The target is an iron hydrogenase large subunit C-terminal domain-containing protein from Eubacteriales, possibly just one domain of it. The site combines nonpolar helix surface with loops bearing acidic, polar and aromatic side chains. All structures and binding effects described here are computed, and none has been measured.

Target sequence: MVSEQNLKRILTEHQLTQVRCQEDWSGIVLKQYAELMEHADGTVADARCPEAVNLIERYNEERNLFIQVADIEPILIHCARELSARADLADGEKIITTPCRILAEQGNALELPHTRFVSWKDFFSELGESLEPAPEASPIPPGFFTGLSVPVVSLSGREDIEDYLEERSRTSEGESEDRMMSGTAGSQNIGAVIADAGRKPLLLELLYCPKGCHMGDGVR

Starting minibinder, 67 residues: NFSEEEYEQFLSEVLDYLRSQGYSPRLIEEEEDKYGRRIYRIRLNDDKVLNVIVDKKGRMLARMRSI

Predicted starting complex, target first:
Amino acid sequence: MVSEQNLKRILTEHQLTQVRCQEDWSGIVLKQYAELMEHADGTVADARCPEAVNLIERYNEERNLFIQVADIEPILIHCARELSARADLADGEKIITTPCRILAEQGNALELPHTRFVSWKDFFSELGESLEPAPEASPIPPGFFTGLSVPVVSLSGREDIEDYLEERSRTSEGESEDRMMSGTAGSQNIGAVIADAGRKPLLLELLYCPKGCHMGDGVR
Amino acid sequence: NFSEEEYEQFLSEVLDYLRSQGYSPRLIEEEEDKYGRRIYRIRLNDDKVLNVIVDKKGRMLARMRSI
């Protein structure tokens, strides 16, 4: 956990300036999720954490769960695109700090002009500074999706996500194995599924890393 | 796994069920998603479309939409 005063000191000592995005990217991304959920056919998983996405895709492939991963870039990436293109920052290098190395790697693959991504841990190492003691596990507070009109299930940590996916796999396979008890295959299931077709789709909010990740808007 | 004949039988059963519920259903689109599931888009009336998705093992879901 890095206090704001300690961060300001470190930035000043290394001739860096903290900047923030001008656009309301959190509001824009939330609207993108709202529009996605209006057209979703089934359960959707948010795409903010690459490790969680990889886990969902593995279960989709191996267990036939059919959970759609949102095709929506994280807020951090949107902010980085703004900062790299901003005329008032054109003469500086933009450093985007990320909560994990995978997100930094994905950001750097975009090859944004005069912009590089680096995890907070690596950033402090480059400056010759130490992080304060690692923060205790601190899930990102639920609430980003509160304004949506669909049911949201929040899962944090690999174990909770895996437990949910395993339970969903068992329920789906159990229903398939019970088909013989309903007479001809699927006919009664057809009616029950169609009767439920007006229900709103579910959004999974996935927080793979339960540790408190410190989000920086990038530092120059 | 579902053969093409089993998919055709499944679609026929869906359409028959919809007719039994008072609709005049019409298939307007058939496609396959990235997971290999078959998607049937079925017009129910002037106001509603039913998306029916079924995988190779016959597991289904459905989503109703207003036009």

The binder sets its first helix against target Ile190 and Ile194, and its strands across target Asp41 and Phe66. Each step is compared with the parent sequence, meaning the best design so far. Residues belong to the binder unless labelled as the target's.

## Step 1: L18F and D55Q

Helix residue Leu18 rests on target Ile194, and Asp55, in the third strand, on target Phe66. Together, L18F and D55Q are predicted to destabilize the complex. The variant cannot be placed reliably; both side chains grow, so crowding is one possibility.

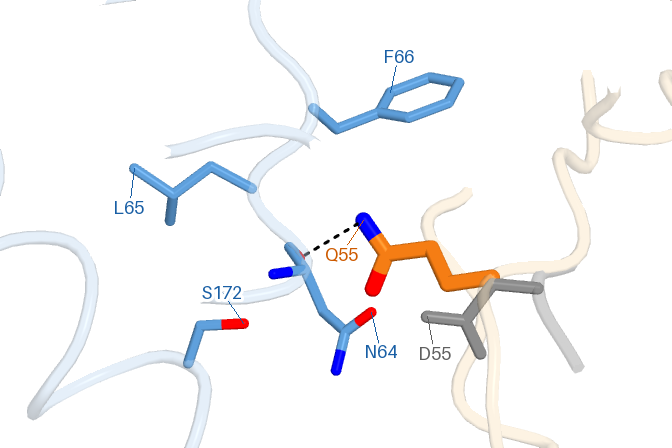
D55Q near target Asn64 and Phe66, with the old side chain gray, the new one orange and target residues blue. Only one of the repeated predictions is pictured each time, with dashes for its possible hydrogen bonds; the description keeps to bonds found in a majority of the models.

## Step 2: A62I and R63H

These changes alter neighbours in the fourth strand: Ala62 touches target Ile194, and Arg63 lies against target Asp41 and Pro201. The pair is predicted to destabilize the complex, leaving no trustworthy pose. Isoleucine may be too bulky, or histidine too short.

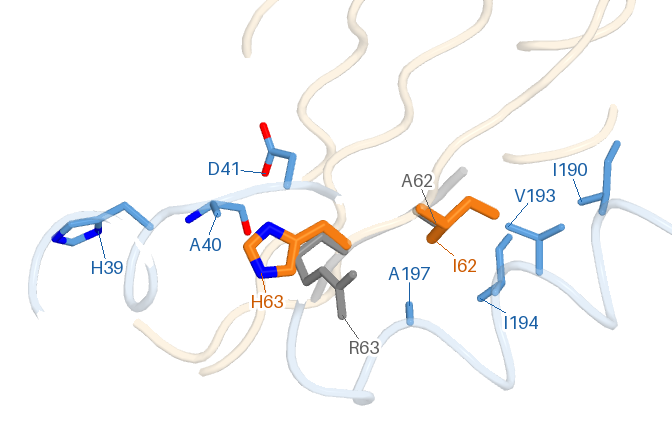
A62I and R63H, overlaid on the earlier pose, near target Asp41 and Ile194.

## Step 3: R37D, A62K and R65N

Arg37, in the second strand, contacts target Phe66, and Ala62 meets target Ile194. Arg65 hydrogen-bonds to the backbone of target His39 and Ala40 and forms a salt bridge with target Asp41. Replacing all three is predicted to destabilize the complex. The pose is uncertain, though losing that bridge or putting lysine against nonpolar surface could each be costly.

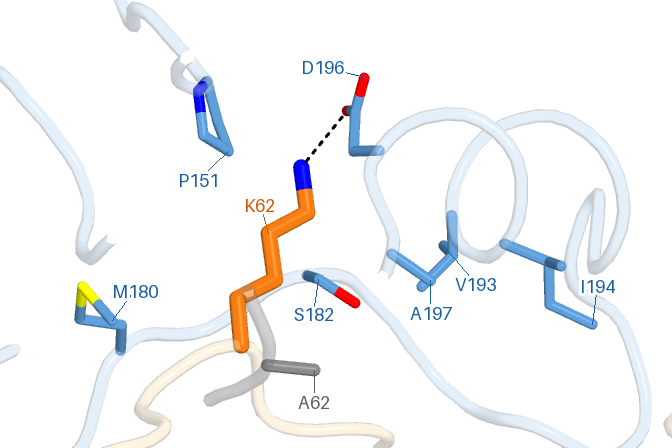
A62K near target Val193, Ile194 and Ala197.

## Step 4: Y35L and R63E

Loop residue Tyr35 hydrogen-bonds to target Asn60, while Arg63 sits against target Asp41 and Pro201. Y35L with R63E is predicted to destabilize the complex. No dependable pose emerges, but leucine lacks a hydrogen-bonding side chain, and glutamate might repel the target's aspartate.

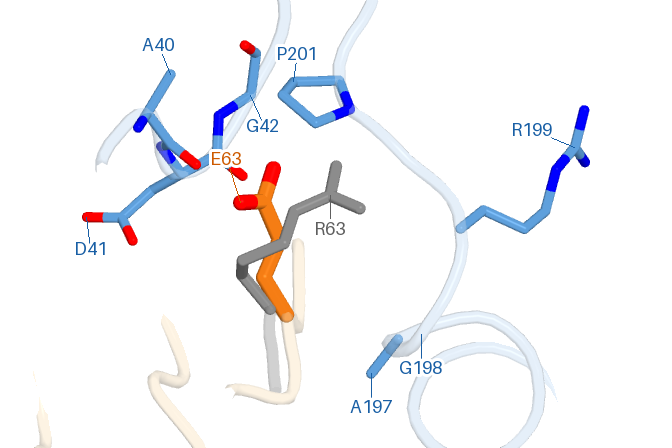
R63E, overlaid on the earlier pose, near target Asp41 and Pro201.

## Step 5: L61I

Leu61, in the fourth strand, only grazes target Asp41 and Val193. L61I is predicted to stabilize the complex and joins the parent sequence. Ile61 now packs against target Phe66, although Ala62 loses contact with target Ile194. Isoleucine's branching near the backbone suits strands and probably presents a better surface to the ring.

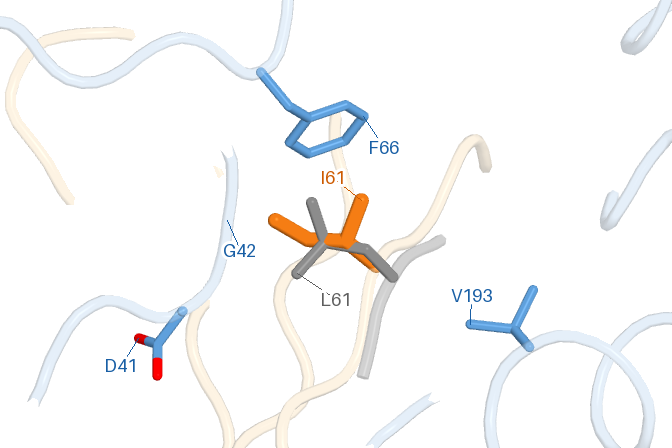
L61I near target Phe66 and Val193.

## Step 6: Q9H and I53M

Gln9 has no consistent partner, whereas Ile53, in the third strand, touches target Asp41 and Phe66. The two changes are predicted to destabilize the complex. His9 also makes no lasting contact, Met53 keeps only target Phe66, and Arg59 leaves that ring. Flexible methionine may fit less snugly, though it is not tested alone.

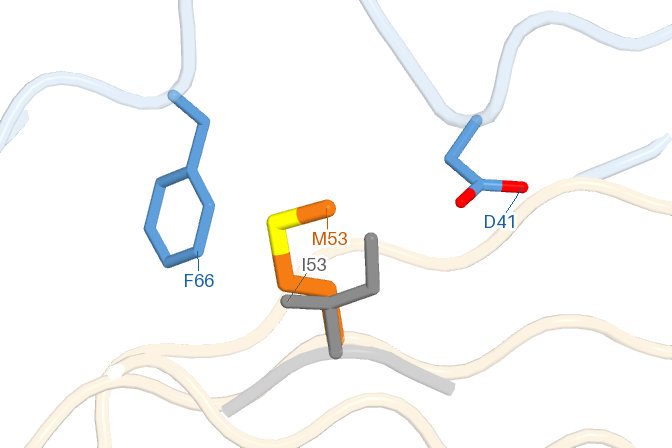
I53M near target Asp41 and Phe66.

## Step 7: Y17Q, L18G and R63K

Tyr17 covers target Ile190, Gly191 and Ile194, the last shared with Leu18. Arg63 now also hydrogen-bonds to the backbone of target Ala40. This trio of changes is predicted to destabilize the complex severely, and no reliable pose remains. Stripping nonpolar surface from the helix is a plausible cause, and glycine also tends to loosen helices.

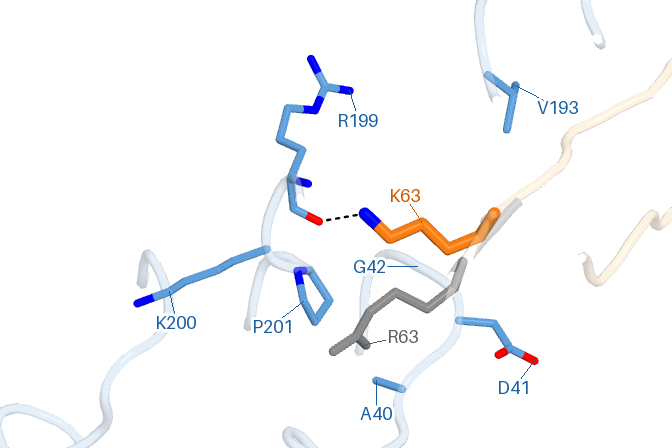
R63K near target Ala40, Asp41 and Pro201.

## Step 8: E13D, D33R and D55N

Glu13 brushes target Ala185 and Ile190, Asp33 has no regular partner, and Asp55 lies on target Phe66. The combination is predicted to stabilize the complex, so all three changes are kept. Asn55 retains the ring contact and hydrogen-bonds to the backbone of target Asn64, while contacts at 13 and 33 are unchanged. Arg59 gains packing on target Ser172, and Tyr35 loses its bond to target Asn60. The new amide may help, but this step cannot apportion credit.

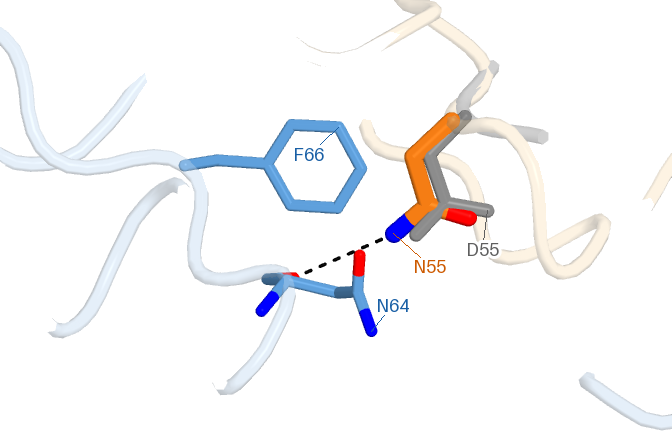
D55N near target Asn64 and Phe66.

## Step 9: K34D and R63E

Lys34, in the first strand, forms a salt bridge with target Glu57, and Arg63 contacts target Ala40, Asp41 and Pro201. Making both acidic is predicted to destabilize the complex greatly. The binder cannot be placed with confidence, plausibly because two attractions to target carboxylates become repulsions.

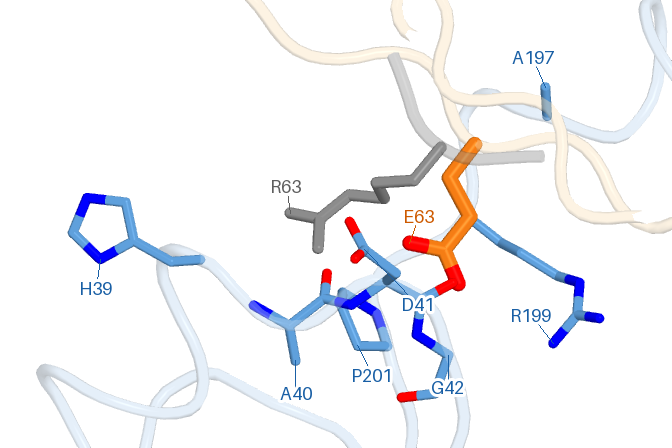
R63E near target Ala40, Asp41 and Pro201.

## Step 10: R63L

Here Arg63 changes alone, from the same seat against target Ala40, Asp41 and Pro201. R63L is predicted to destabilize the complex. Leucine touches target Asp41, Arg199 and Pro201 but loses the backbone hydrogen bond. Arg33 and Arg41 take over from Arg65 in bridging to target Asp41. Since histidine, lysine and glutamate also appear in losing variants, arginine's long, hydrogen-bonding side chain may matter beyond its charge.

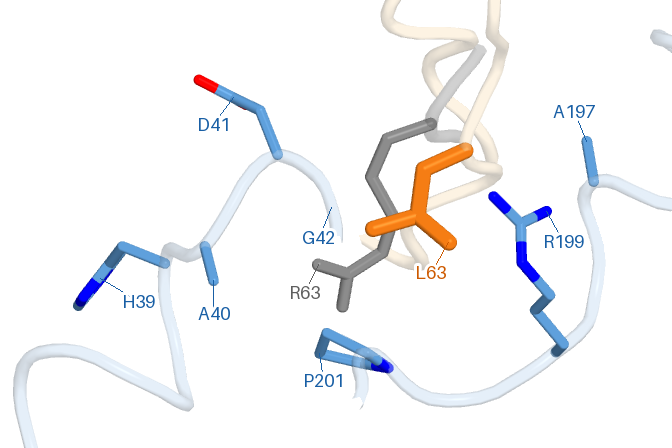
R63L near target Asp41, Arg199 and Pro201.

## Step 11: Y35R

Tyr35 currently hydrogen-bonds to target Glu57 and leans on target Asn60 and Glu61. Swapping it for arginine is predicted to destabilize the complex. Arg35 forms a salt bridge with target Glu61, but the Lys34 bridge to target Glu57 disappears and hydrogen bonds around Asn55 and Arg59 rearrange. The new charge pair apparently does not repay the lost ring packing and neighbouring bridge.

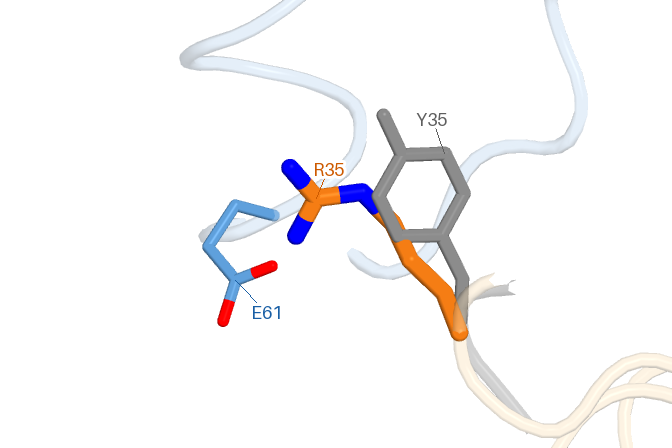
Y35R near target Glu61, with the old binder overlaid on the new pose.

## Step 12: L18I

In this parent sequence, Leu18 only skims target Ile194. L18I is predicted to leave the complex about as stable, and is not adopted. Isoleucine makes the same glancing contact, which probably cannot distinguish the two isomers.

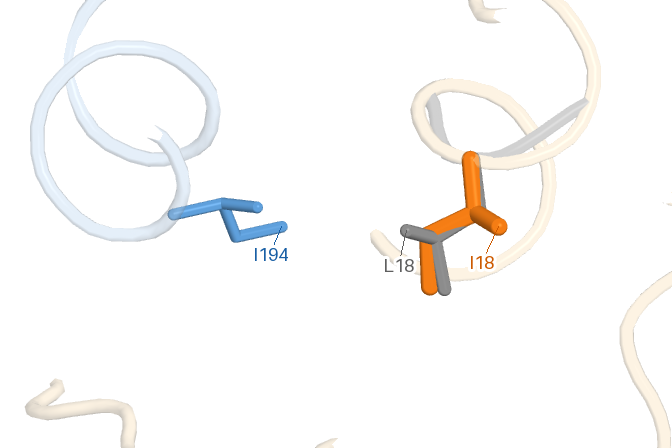
L18I beside target Ile194.

## Step 13: N55D

Asn55 bonds to the backbone of target Asn64 and rests on target Phe66. Restoring aspartate is predicted to destabilize the complex sharply. The ring contact survives, but the hydrogen bond goes, along with Arg59's packing on target Ser172 and Arg65's bridge to target Asp41. Aspartate is similar in shape but charged and unable to donate a hydrogen bond, suggesting that the amide contributes to the gain in step 8.

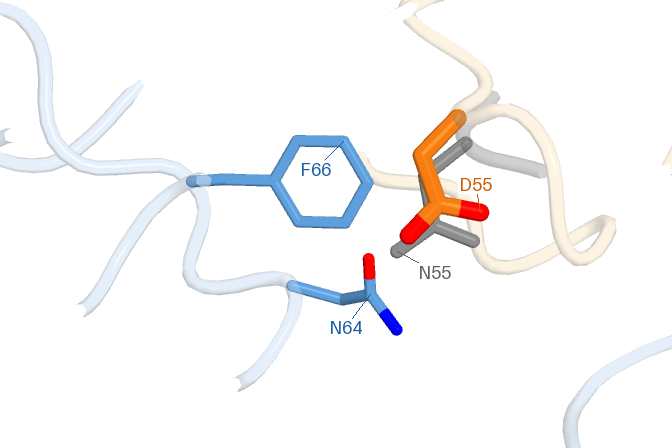
N55D near target Asn64 and Phe66.

## Step 14: K34F and R37E

Lys34 pairs with target Glu57. Arg37 hydrogen-bonds to target Asn60 and the backbone of target Leu65, and touches target Phe66. Changing both is predicted to destabilize the complex. Phe34 finds no stable partner, Glu37 keeps only the ring contact, and Tyr35 loses its contacts too. This acidic edge of the site seems to prefer positively charged donors.

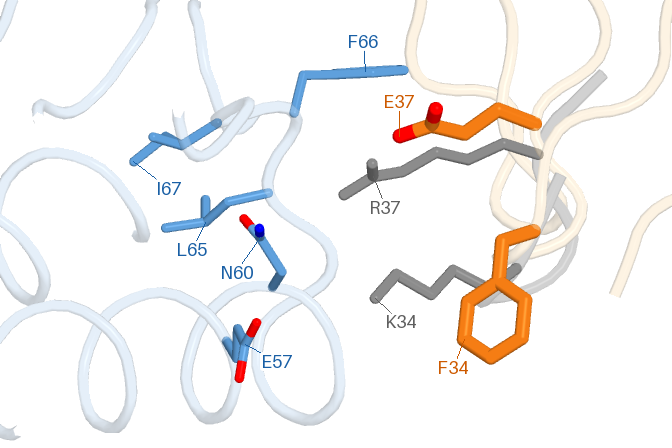
K34F and R37E near target Glu57, Asn60, Leu65 and Phe66.

## Step 15: F10L and R65Y

Helix residue Phe10 has no persistent contact by now. Arg65 packs on target His39, bonds to its backbone and bridges to target Asp41. F10L with R65Y is predicted to stabilize the complex, and both are carried forward. Leu10 reaches target Ile190. Tyr65 stays against target His39 and hydrogen-bonds to the backbone of target His39, Ala40 and Asp41, plus that aspartate's side chain. Better helix packing, a closer fit to the loop, or both could be responsible.

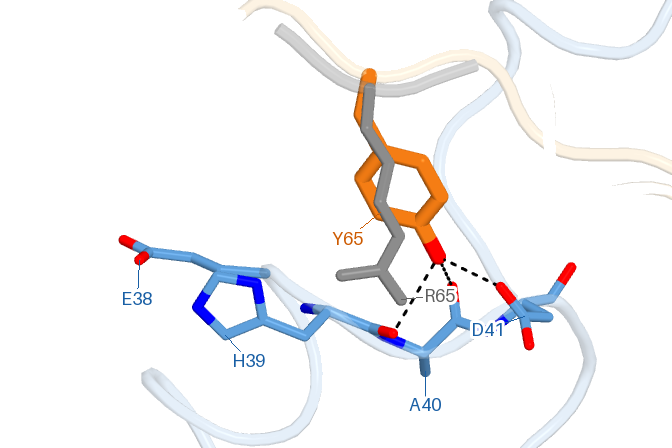
R65Y near target His39, Ala40 and Asp41.

## Step 16: K56N, R59L and I61E

Lys56 lightly touches target Glu61 and Asn64. Arg59 contacts target Phe66, hydrogen-bonds to target Ser172 and bridges to target Glu175, while Ile61 packs on target Phe66. These changes are predicted to destabilize the complex substantially. Asn56 remains peripheral, and Leu59 touches target Ser172 and Glu175 without polar bonds. Glu61 keeps the ring contact and bridges to target Arg168. Losing arginine's network and placing charge against the ring may outweigh that gain.

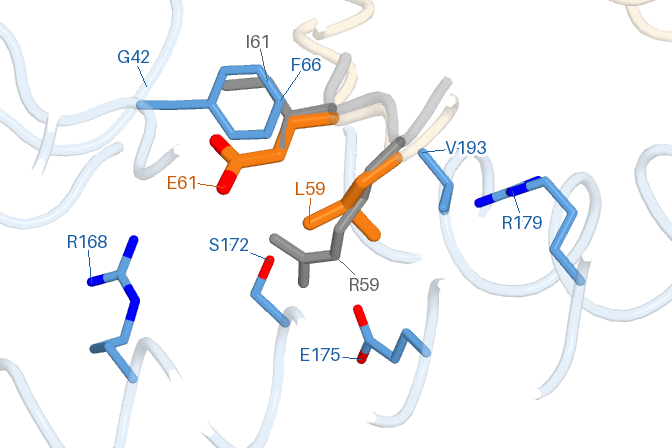
R59L and I61E near target Phe66, Arg168, Ser172 and Glu175.

## Step 17: Y17S and I53W

Tyr17 spans target Ile190, Gly191 and Ile194, and Ile53 meets target Asp41 and Phe66. Y17S plus I53W is predicted to destabilize the complex heavily. No credible pose results; serine may leave the nonpolar patch uncovered, and tryptophan may crowd the strand's contacts.

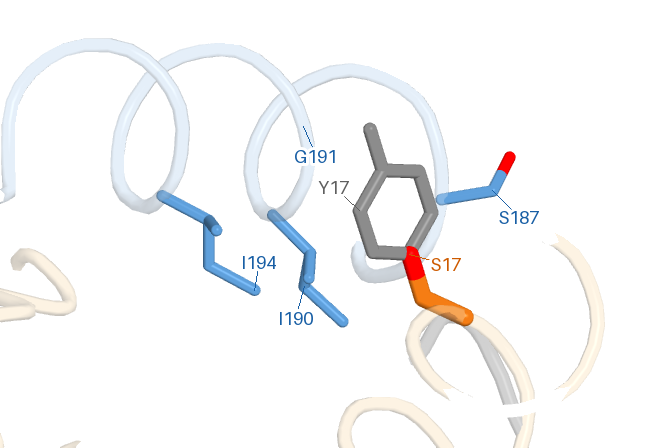
Y17S, overlaid on the earlier pose, near target Ile190, Gly191 and Ile194.

## Step 18: S66E

Ser66, near the binder's end, has no lasting target contact. S66E is predicted to make little difference to stability, so the parent sequence stands. Glutamate likewise finds no partner, probably because it sits outside the interface.

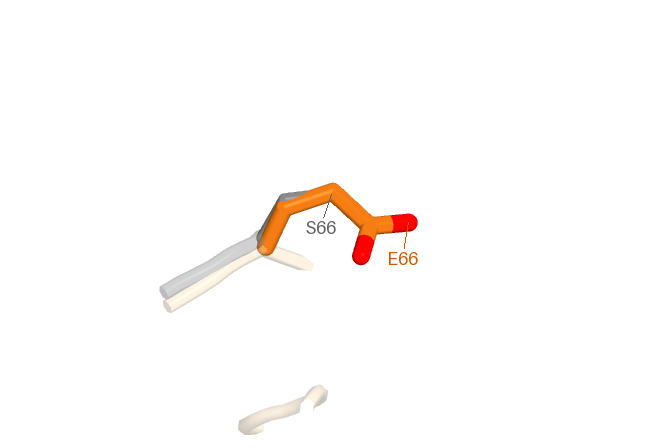
S66E, with no target residue close enough to draw.

## What this target wants

The best design comes from step 15 and carries F10L, E13D, D33R, D55N, L61I and R65Y. It is predicted to form a much more stable complex than the start, with a confidently modelled interface.

Final sequence: NFSEEEYEQLLSDVLDYLRSQGYSPRLIEEEERKYGRRIYRIRLNDDKVLNVIVNKKGRMIARMYSI

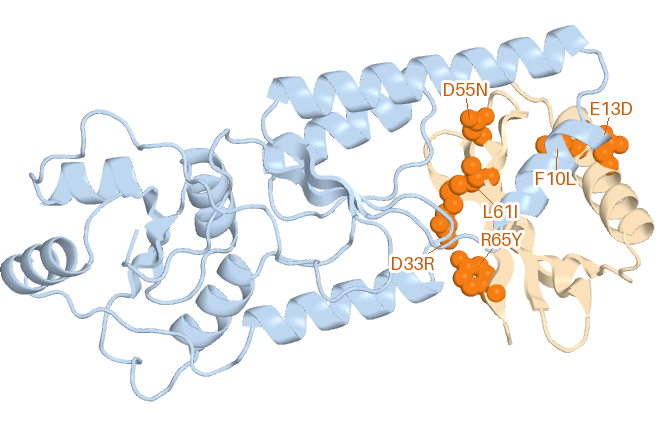
The final complex, with the target pale blue, the binder pale orange and side chains that differ from the start as orange spheres.

The predictions favor nonpolar cover over target Ile190, Val193 and Ile194, supplied by Leu10, Val14, Tyr17, Leu18, Leu50 and Met60. Around target Phe66, they favor isoleucine at 53 and 61 and a neutral amide, asparagine, at 55.

The polar parts of the site appear to want hydrogen-bond donors: Asn51, Arg63 and Tyr65 at the target's His39–Asp41 stretch, Lys34 and Arg37 at target Glu57 and Asn60, and Arg59 at target Ser172 and Glu175. Tyr35 adds ring packing, and Met64 pairs backbone to backbone with target Ala197.

Single changes support Ile61, Asn55, Arg63 and Tyr35 most directly; the other preferences rest on grouped changes or modelled contacts. The predictions argue against acids at 55 and probably at 34, 37 and 63, against shrinking Tyr17, and against trading established contacts for one new salt bridge.